Design review of a minibinder against a Xanthomonadaceae peptidoglycan endopeptidase

The starting design was a helical minibinder of 86 residues that could not be placed with confidence on its target, a peptidoglycan endopeptidase from Xanthomonadaceae. Binding was never measured, and every structure and outcome here is a computed prediction.

Target sequence: MTNPIEKARALIGVPWCHQGRNPEIGIDCAGLLILAFDVQSPTPSYGRNPCRGLLEATMEGLLGAPLEEGAEMRPGDAVAVAYGGPIRHCGLIADDIHGGLSLIHTDSILGRVTEHPLDEKWLRRIRRIYRRGAR

Starting binder sequence: GKEEIKKAIKELKELAKDLKENPENYSPYDVMEIYYDIEDDYVGKFILDDGDFNSAHDKIHDESKNALEFLIKFVEYVIKELEELL

Backbone model:
């Protein structure tokens, strides 16, 4: 199987769809991770803007327990994201071509899978890191 | 405090006005970044993400035709929530 970064990058441009798992139709943030890591997903039970604990439980089901606080983030890691409150989003960390790290995620505001560099704002939004045996 | 809330309301009202009057100044990526800044700097700062937040967010998303319309409605929702704290 190809690495999750290559799989996620192949999905750039795929439309956002709530609880979507089919790239021919659309995918959501968890759907991107499911396809990138080629993992089984439990039945989705979250809204468009998940409440506390629901997305974390989904990510733990997919990838196992998060890394310990303070762990170094690496390309290939999945991340849980919060915007000033509970964890509401997730994505995949990649190596940016200009150096540093980038985030690949299915963004409901843009309506599609996108990749952009991790700047200072985005770094402070990352709350959990998940690593499935890969670097 | 209440002075901080009043300042936040003023800032968001000015933003909402600009989004409505000058939509051509805002790319979809600008809209995305502004949305996340509002979640960080207003929703999180003033703890507005309790109770009704998720259902209101879903409703605004369902009613909006595009990202900009979503952002305008979301800003107006956040203003309303802040006004209820006064």
């Amino acid at each position: 199987m190809t690495n999750p970064i290559e799989k996620a990058r192949a999905l750039i441009g795929v439309p956002w769809c709530h609880q979507g798992r089919n790239p021919e139709i659309g995918i959501d943030c968890a759907g991107l991770l499911i396809l990138a890591f080629d993992v089984q997903s439990p039945t989705p039970s979250y809204g468009r803007n998940p409440c506390r604990g629901l997305l974390e439980a989904t990510m733990e089901g997919l990838l196992g327990a998060p890394l310990e606080e303070g762990a170094e983030m690496r390309p290939g890691d999945a991340v849980a994201v919060a915007y000033g409150g509970p964890i509401r989003h997730c994505g995949l960390i990649a190596d940016d071509i200009h150096g540093g790290l980038s985030l690949i995620h299915t963004d409901s505001i843009l309506g599609r899978v996108t990749e952009h560099p991790l700047d200072e704002k985005w770094l402070r939004r990352i709350r959990r890191i998940y690593r499935r045996g890969a670097r | 405090g209440k002075e901080e809330i009043k300042k936040a309301i003023k800032e968001l009202k000015e933003l909402a006005k600009d989004l409505k009057e000058n939509p051509e100044n805002y790319s979809p990526y600008d809209v995305m970044e502004i949305y996340y800044d509002i979640e960080d700097d207003y929703v999180g700062k003033f703890i507005l993400d309790d109770g009704d937040f998720n259902s209101a967010h879903d409703k605004i998303h369902d009613e909006s035709k595009n990202a900009l319309e979503f952002l305008i409605k979301f800003v107006e929702y956040v203003i309303k929530e802040l006004e209820e704290l006064l």

The first mutant changed Glu33 to Asp in the binder's second helix. With no settled pose, the old residue had no identifiable partners. Once the swap was in the sequence, predicted affinity was about the same. Shortening the side chain while keeping its charge left the pose uncertain, and the starting design was retained.

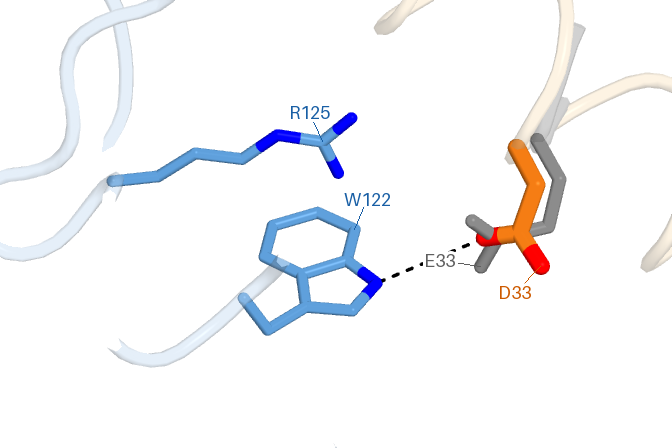
Glu33 to Asp near target Trp122 and Arg125, with the old side chain gray, the new one orange and target residues blue. These views use one predicted model apiece and draw its polar contacts as dashes; the text follows the consensus of the predictions, so the two can differ.

The next mutant combined Asp37 to Gln with Gly44 to Thr, both in the second helix and neither with reliable contacts. The predicted effect was to weaken binding. No clear pose emerged, so the loss could not be assigned to either the removed charge or the added bulk.

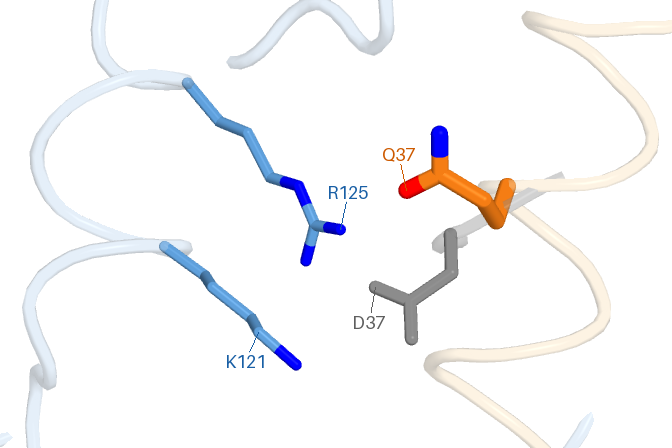
Asp37 to Gln, with target Lys121 and Arg125.

Asp40 to Ile replaced an acid on the same helix, its partners likewise unknown, with a branched hydrophobic residue. The computed verdict for binding was impairment. This mutant also lacked a dependable placement, leaving no contacts to explain the result.

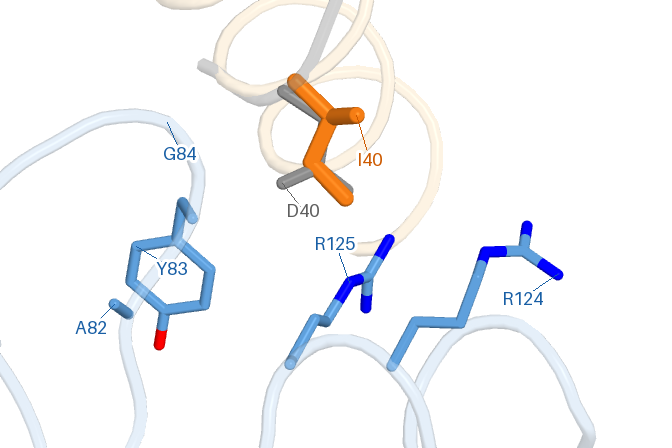
Asp40 to Ile, with target Tyr83, Gly84 and Arg125 among the residues shown.

Val31 to Phe and Met32 to Lys together altered two hydrophobic residues early in the second helix, whose contacts were also undefined. Binding was expected to be weaker than that of the starting design. The pose remained unresolved, and the effects of the larger ring and the new charge could not be separated.

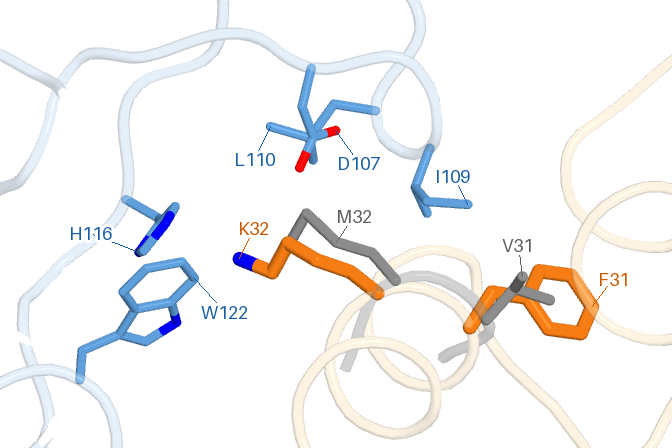
Val31 to Phe and Met32 to Lys, with target Asp107, Ile109, Leu110, His116 and Trp122.

Asp62 to Gln neutralized a third-helix residue that had no assignable partner. With it in the sequence, modelled affinity was essentially unchanged. The binder still had no convincing position on the target.

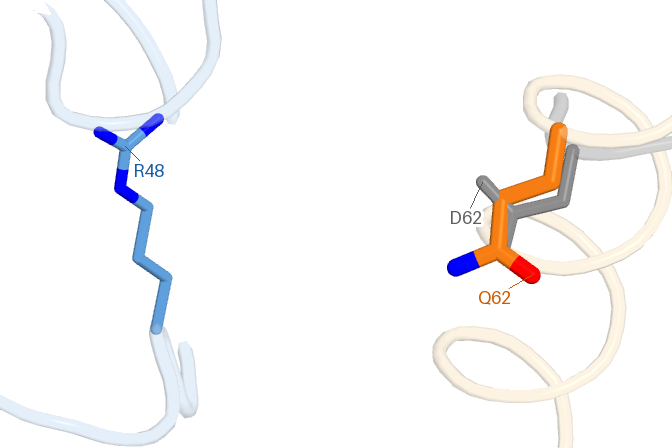
Asp62 to Gln, with target Arg48.

Tyr29 to Trp enlarged an aromatic residue near the beginning of the second helix, again with no trustworthy contacts beforehand. The swap left predicted binding much as it was. The bigger ring did not settle the pose, and the starting design remained the best design so far.

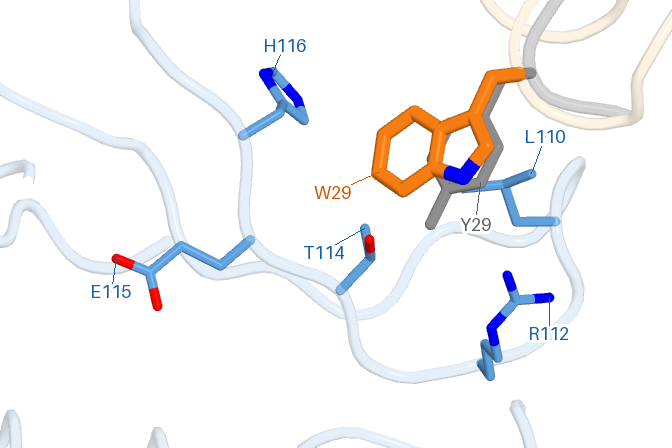
Tyr29 to Trp, with target Leu110, Arg112, Thr114, Glu115 and His116.

Tyr35 to His put a smaller ring in the middle of the second helix, where the tyrosine's contacts were unknown. The verdict for predicted binding was a large improvement. The binder now took a well-defined pose, with His35 against target Ile109. Histidine may have fitted beside this hydrophobic side chain where the longer tyrosine crowded it, although there was no earlier pose to confirm that. This mutant became the best design so far.

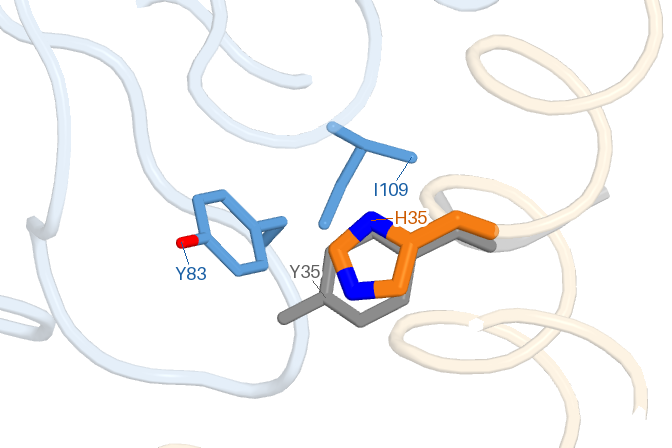
Tyr35 to His, with target Tyr83 and Ile109.

On that background, Asn54 to Ile changed a third-helix residue that only grazed target Asn49, Cys51 and Arg88. Binding was expected to be weaker than for the best design so far. Ile54 rested against target Asn49 and Arg88, and binder Glu39 gained a salt bridge to that arginine, but binder His57 lost its packing against Asn49. The branched side chain may have shifted the helix unfavorably, though the contacts gave no clear cause.

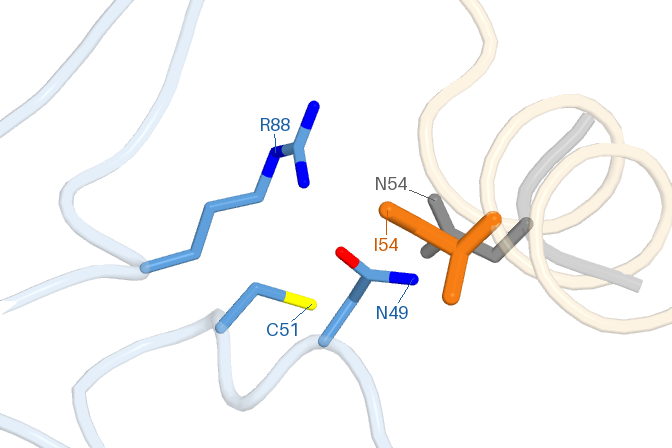
Asn54 to Ile, with target Asn49, Cys51 and Arg88.

Glu33 to Gln removed the charge from a residue that now hydrogen-bonded to target Trp122. Once glutamine was in place, predicted affinity was higher. Gln33 kept that bond, while binder His57 lost its hydrogen bond and packing with target Asn49, so the contacts did not explain the gain. A neutral amide may be cheaper than an acid to shield from water beside the tryptophan, which would be consistent with the earlier aspartate bringing no benefit. Gln33 was carried forward with His35.

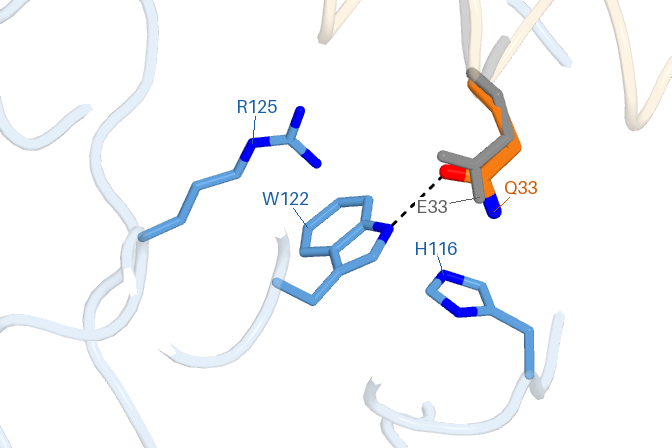
Glu33 to Gln, with target His116, Trp122 and Arg125.

Met32 to Arg was then paired with His61 to Met. The methionine had lain against target Asp107 and Leu110, while His61, in the third helix, had touched target Trp16 and hydrogen-bonded to the backbone of target Ser108. Together the swaps greatly weakened modelled binding, and the pose became uncertain again. A charge at a partly hydrophobic site and the loss of the histidine's hydrogen bond were both plausible causes, but neither was isolated.

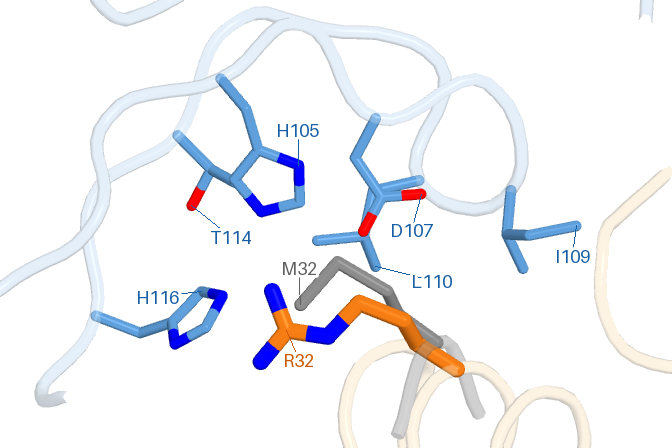
Met32 to Arg, with target His105, Asp107, Ile109, Leu110, Thr114 and His116.

Asp40 to Asn neutralized a residue with three target partners: it packed against Tyr83, hydrogen-bonded to the Gly84 backbone and formed a salt bridge with Arg125. The computed verdict was severe impairment, with no reliable placement of the binder. Because asparagine is nearly the same size as aspartate, the result suggested that the negative charge mattered here.

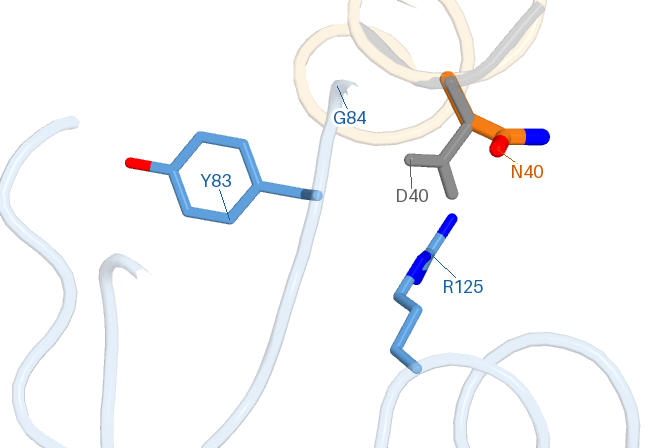
Asp40 to Asn, laid onto the earlier design's pose, with target Tyr83, Gly84 and Arg125.

His61 to Trp enlarged the ring that met target Trp16 and the Ser108 backbone. For this mutant, binding was expected to be far weaker than for the best design so far. Trp61 gave up both contacts and leaned on target Arg48 instead. Elsewhere, binder Glu39 paired with target Arg88 and binder His57 hydrogen-bonded to target Asn49, without making up the loss. Tryptophan was probably too large to occupy the histidine's site.

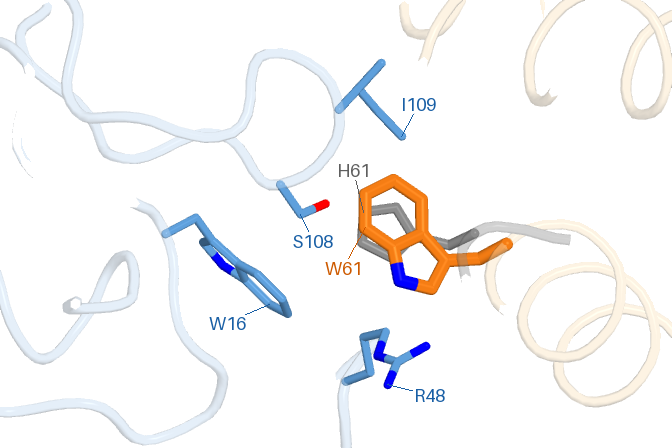
His61 to Trp, with target Trp16, Arg48, Ser108 and Ile109.

Ala67 to Leu added bulk where the fourth helix met target Ile109. With leucine in the sequence, predicted affinity was much lower. Leu67 reached both Ile109 and Leu110 of the target, but packing was lost between binder Tyr36 and target Arg125, and between binder His61 and target Trp16. The larger side chain likely acted as a wedge, gaining local contact while disturbing the wider fit.

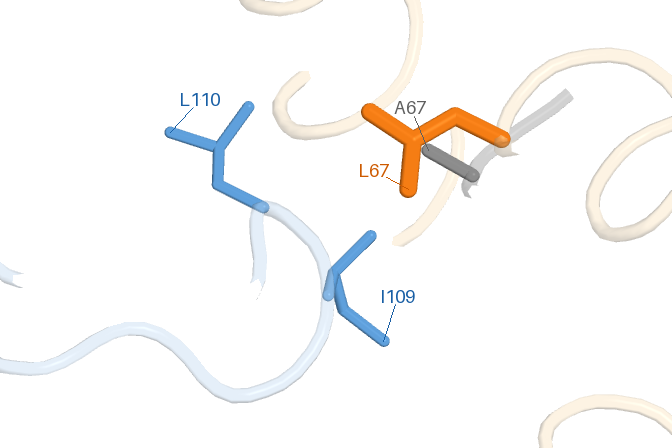
Ala67 to Leu, with target Ile109 and Leu110.

Pro28 to Tyr replaced a residue at the start of the second helix that just brushed target Leu110. Its predicted effect was to weaken binding sharply. Tyr28 packed against Leu110 and hydrogen-bonded to its backbone, and binder Met32 and His61 gained packing with target His116 and Ser108, respectively. However, binder Met32 and Tyr36 both lost packing with target Asp107, and binder Asp58 lost its hydrogen bond to target Asn49. The ring may have pushed the binder out of register, or proline may have helped to start the helix.

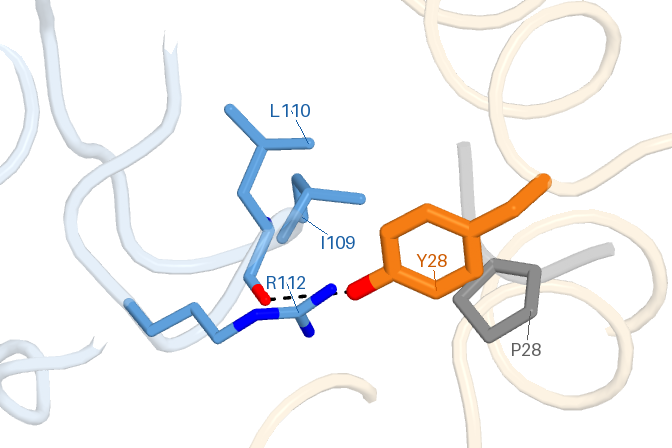
Pro28 to Tyr, with target Ile109, Leu110 and Arg112.

Met32 to Asp put a short acid in place of the flexible side chain lying against target Asp107 and Leu110. The verdict for modelled binding was a large impairment. Asp32 touched target Ile109 instead, and new contacts formed elsewhere with target Pro86 and Arg88, including the salt bridge from binder Glu39. Binder Asp58 and His61 lost their hydrogen bonds to the target, and binder Ala67 came away from Ile109. Repulsion from Asp107 and the loss of hydrophobic cover for Leu110 probably drove the rearrangement.

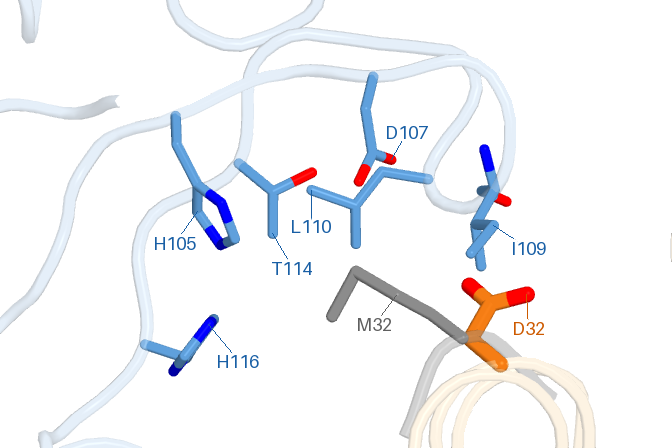
Met32 to Asp, with target His105, Asp107, Ile109, Leu110, Thr114 and His116.

The best design so far still carried only the His35 and Gln33 swaps when Glu39 to Gln and Asn54 to Leu were added together. Glu39, in the second helix, had rested against target Tyr83, and Asn54 had made only glancing contact with target Asn49 and Arg88. Binding was expected to be stronger for this mutant. Gln39 stayed against Tyr83, Leu54 packed against Asn49, and binder His61 gained packing with target Ser108. A neutral neighbor for the tyrosine might have helped, as might leucine, which branches farther from the backbone than isoleucine and suits a helix better. This mutant alone could not distinguish the two, and both swaps were kept.

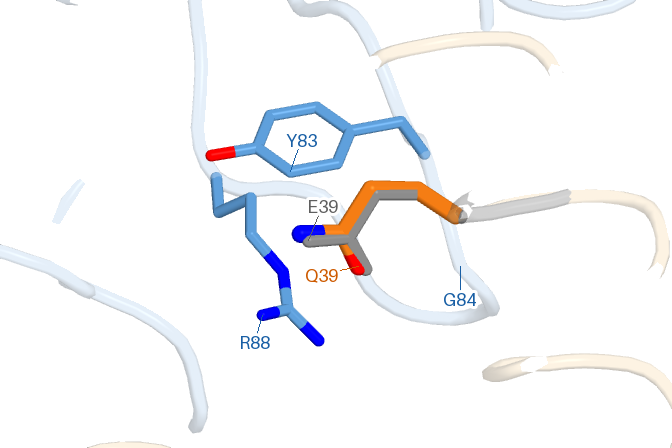
Glu39 to Gln, with target Tyr83, Gly84 and Arg88.

Gln39 to Glu restored the charge on the residue touching target Tyr83, leaving Leu54 in place. Once the acid was back, predicted affinity was lower, even though Glu39 kept the tyrosine contact and added a salt bridge to target Arg88. That isolated a benefit from Gln39, which was retained. The salt bridge perhaps failed to repay the cost of drawing a charged group out of water.

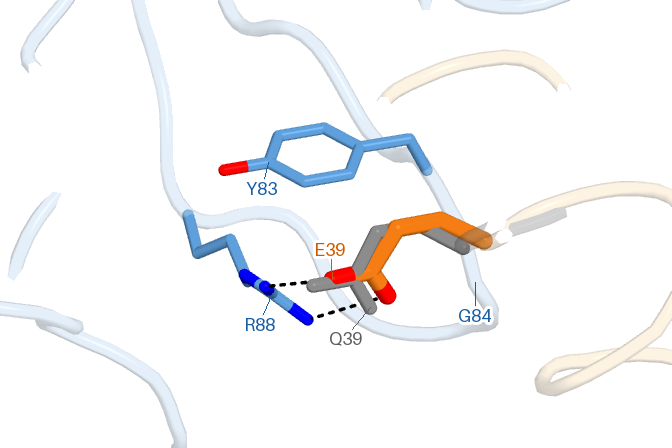
Gln39 to Glu, with target Tyr83, Gly84 and Arg88.

Asp40 to Asn was tried again on the updated design, where the aspartate still engaged the target's Gly84 backbone and Arg125. The swap greatly weakened predicted binding, and the binder once more lost its defined pose. This reinforced the inference that the site needed a carboxylate, and Asp40 stayed.

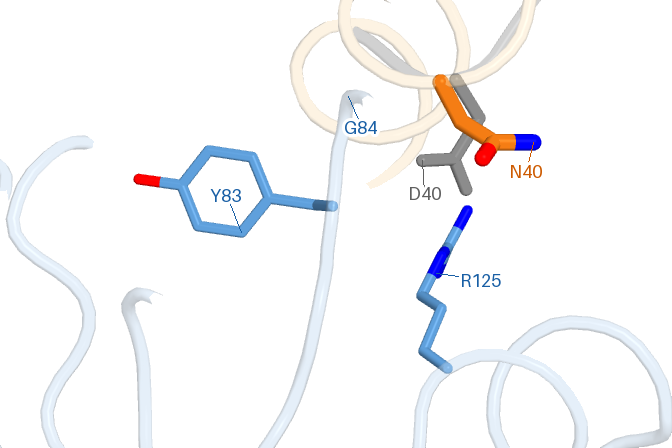
Asp40 to Asn, superimposed on the earlier design's pose, with target Tyr83, Gly84 and Arg125.

The best design overall carried Glu33 to Gln, Tyr35 to His, Glu39 to Gln and Asn54 to Leu. It had a confidently modelled interface and was predicted to bind far better than the starting design.

Final binder sequence: GKEEIKKAIKELKELAKDLKENPENYSPYDVMQIHYDIQDDYVGKFILDDGDFLSAHDKIHDESKNALEFLIKFVEYVIKELEELL

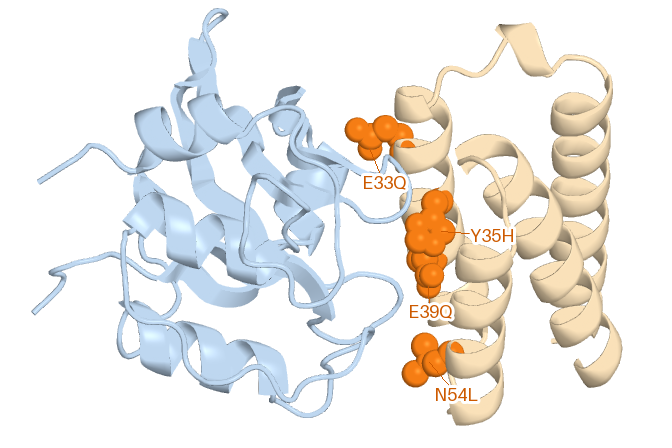
The whole final complex, with the target pale blue, the binder pale orange and side chains that differ from the start as orange spheres.

The predictions favored a binder that fitted closely around target Ile109 and Leu110. Binder His35, His61, Ala67 and Phe70 surrounded the isoleucine, and Met32 covered the leucine. The preferred side chains were a compact ring at 35, a flexible hydrophobic chain at 32, a small residue at 67 and, at 61, a histidine able to hydrogen-bond to the target's Ser108 backbone. Binder Tyr36, never varied, packed broadly and hydrogen-bonded to target His89 and Asp107.

The favored charge depended on position. The clearest case for an acid was binder Asp40, facing target Arg125 and the Gly84 backbone. Binder Asp37 also paired with target Lys121 and Arg125, Asp49 with target Arg88, and Asp62 with target Arg48, though none of these three was swapped once the pose had settled. At binder positions 33 and 39, beside target Trp122 and Tyr83, neutral glutamine was preferred to glutamate. Leucine at 54 was compatible with the best design, but its own contribution was not established.

The predictions argued against bulky replacements at binder positions 28, 61 and 67, an acid at 32, isoleucine at 54 and loss of the charge at 40. They also gave little reason to chase extra contacts for their own sake, since every mutant that gained the salt bridge from binder Glu39 to target Arg88 was predicted to bind more weakly.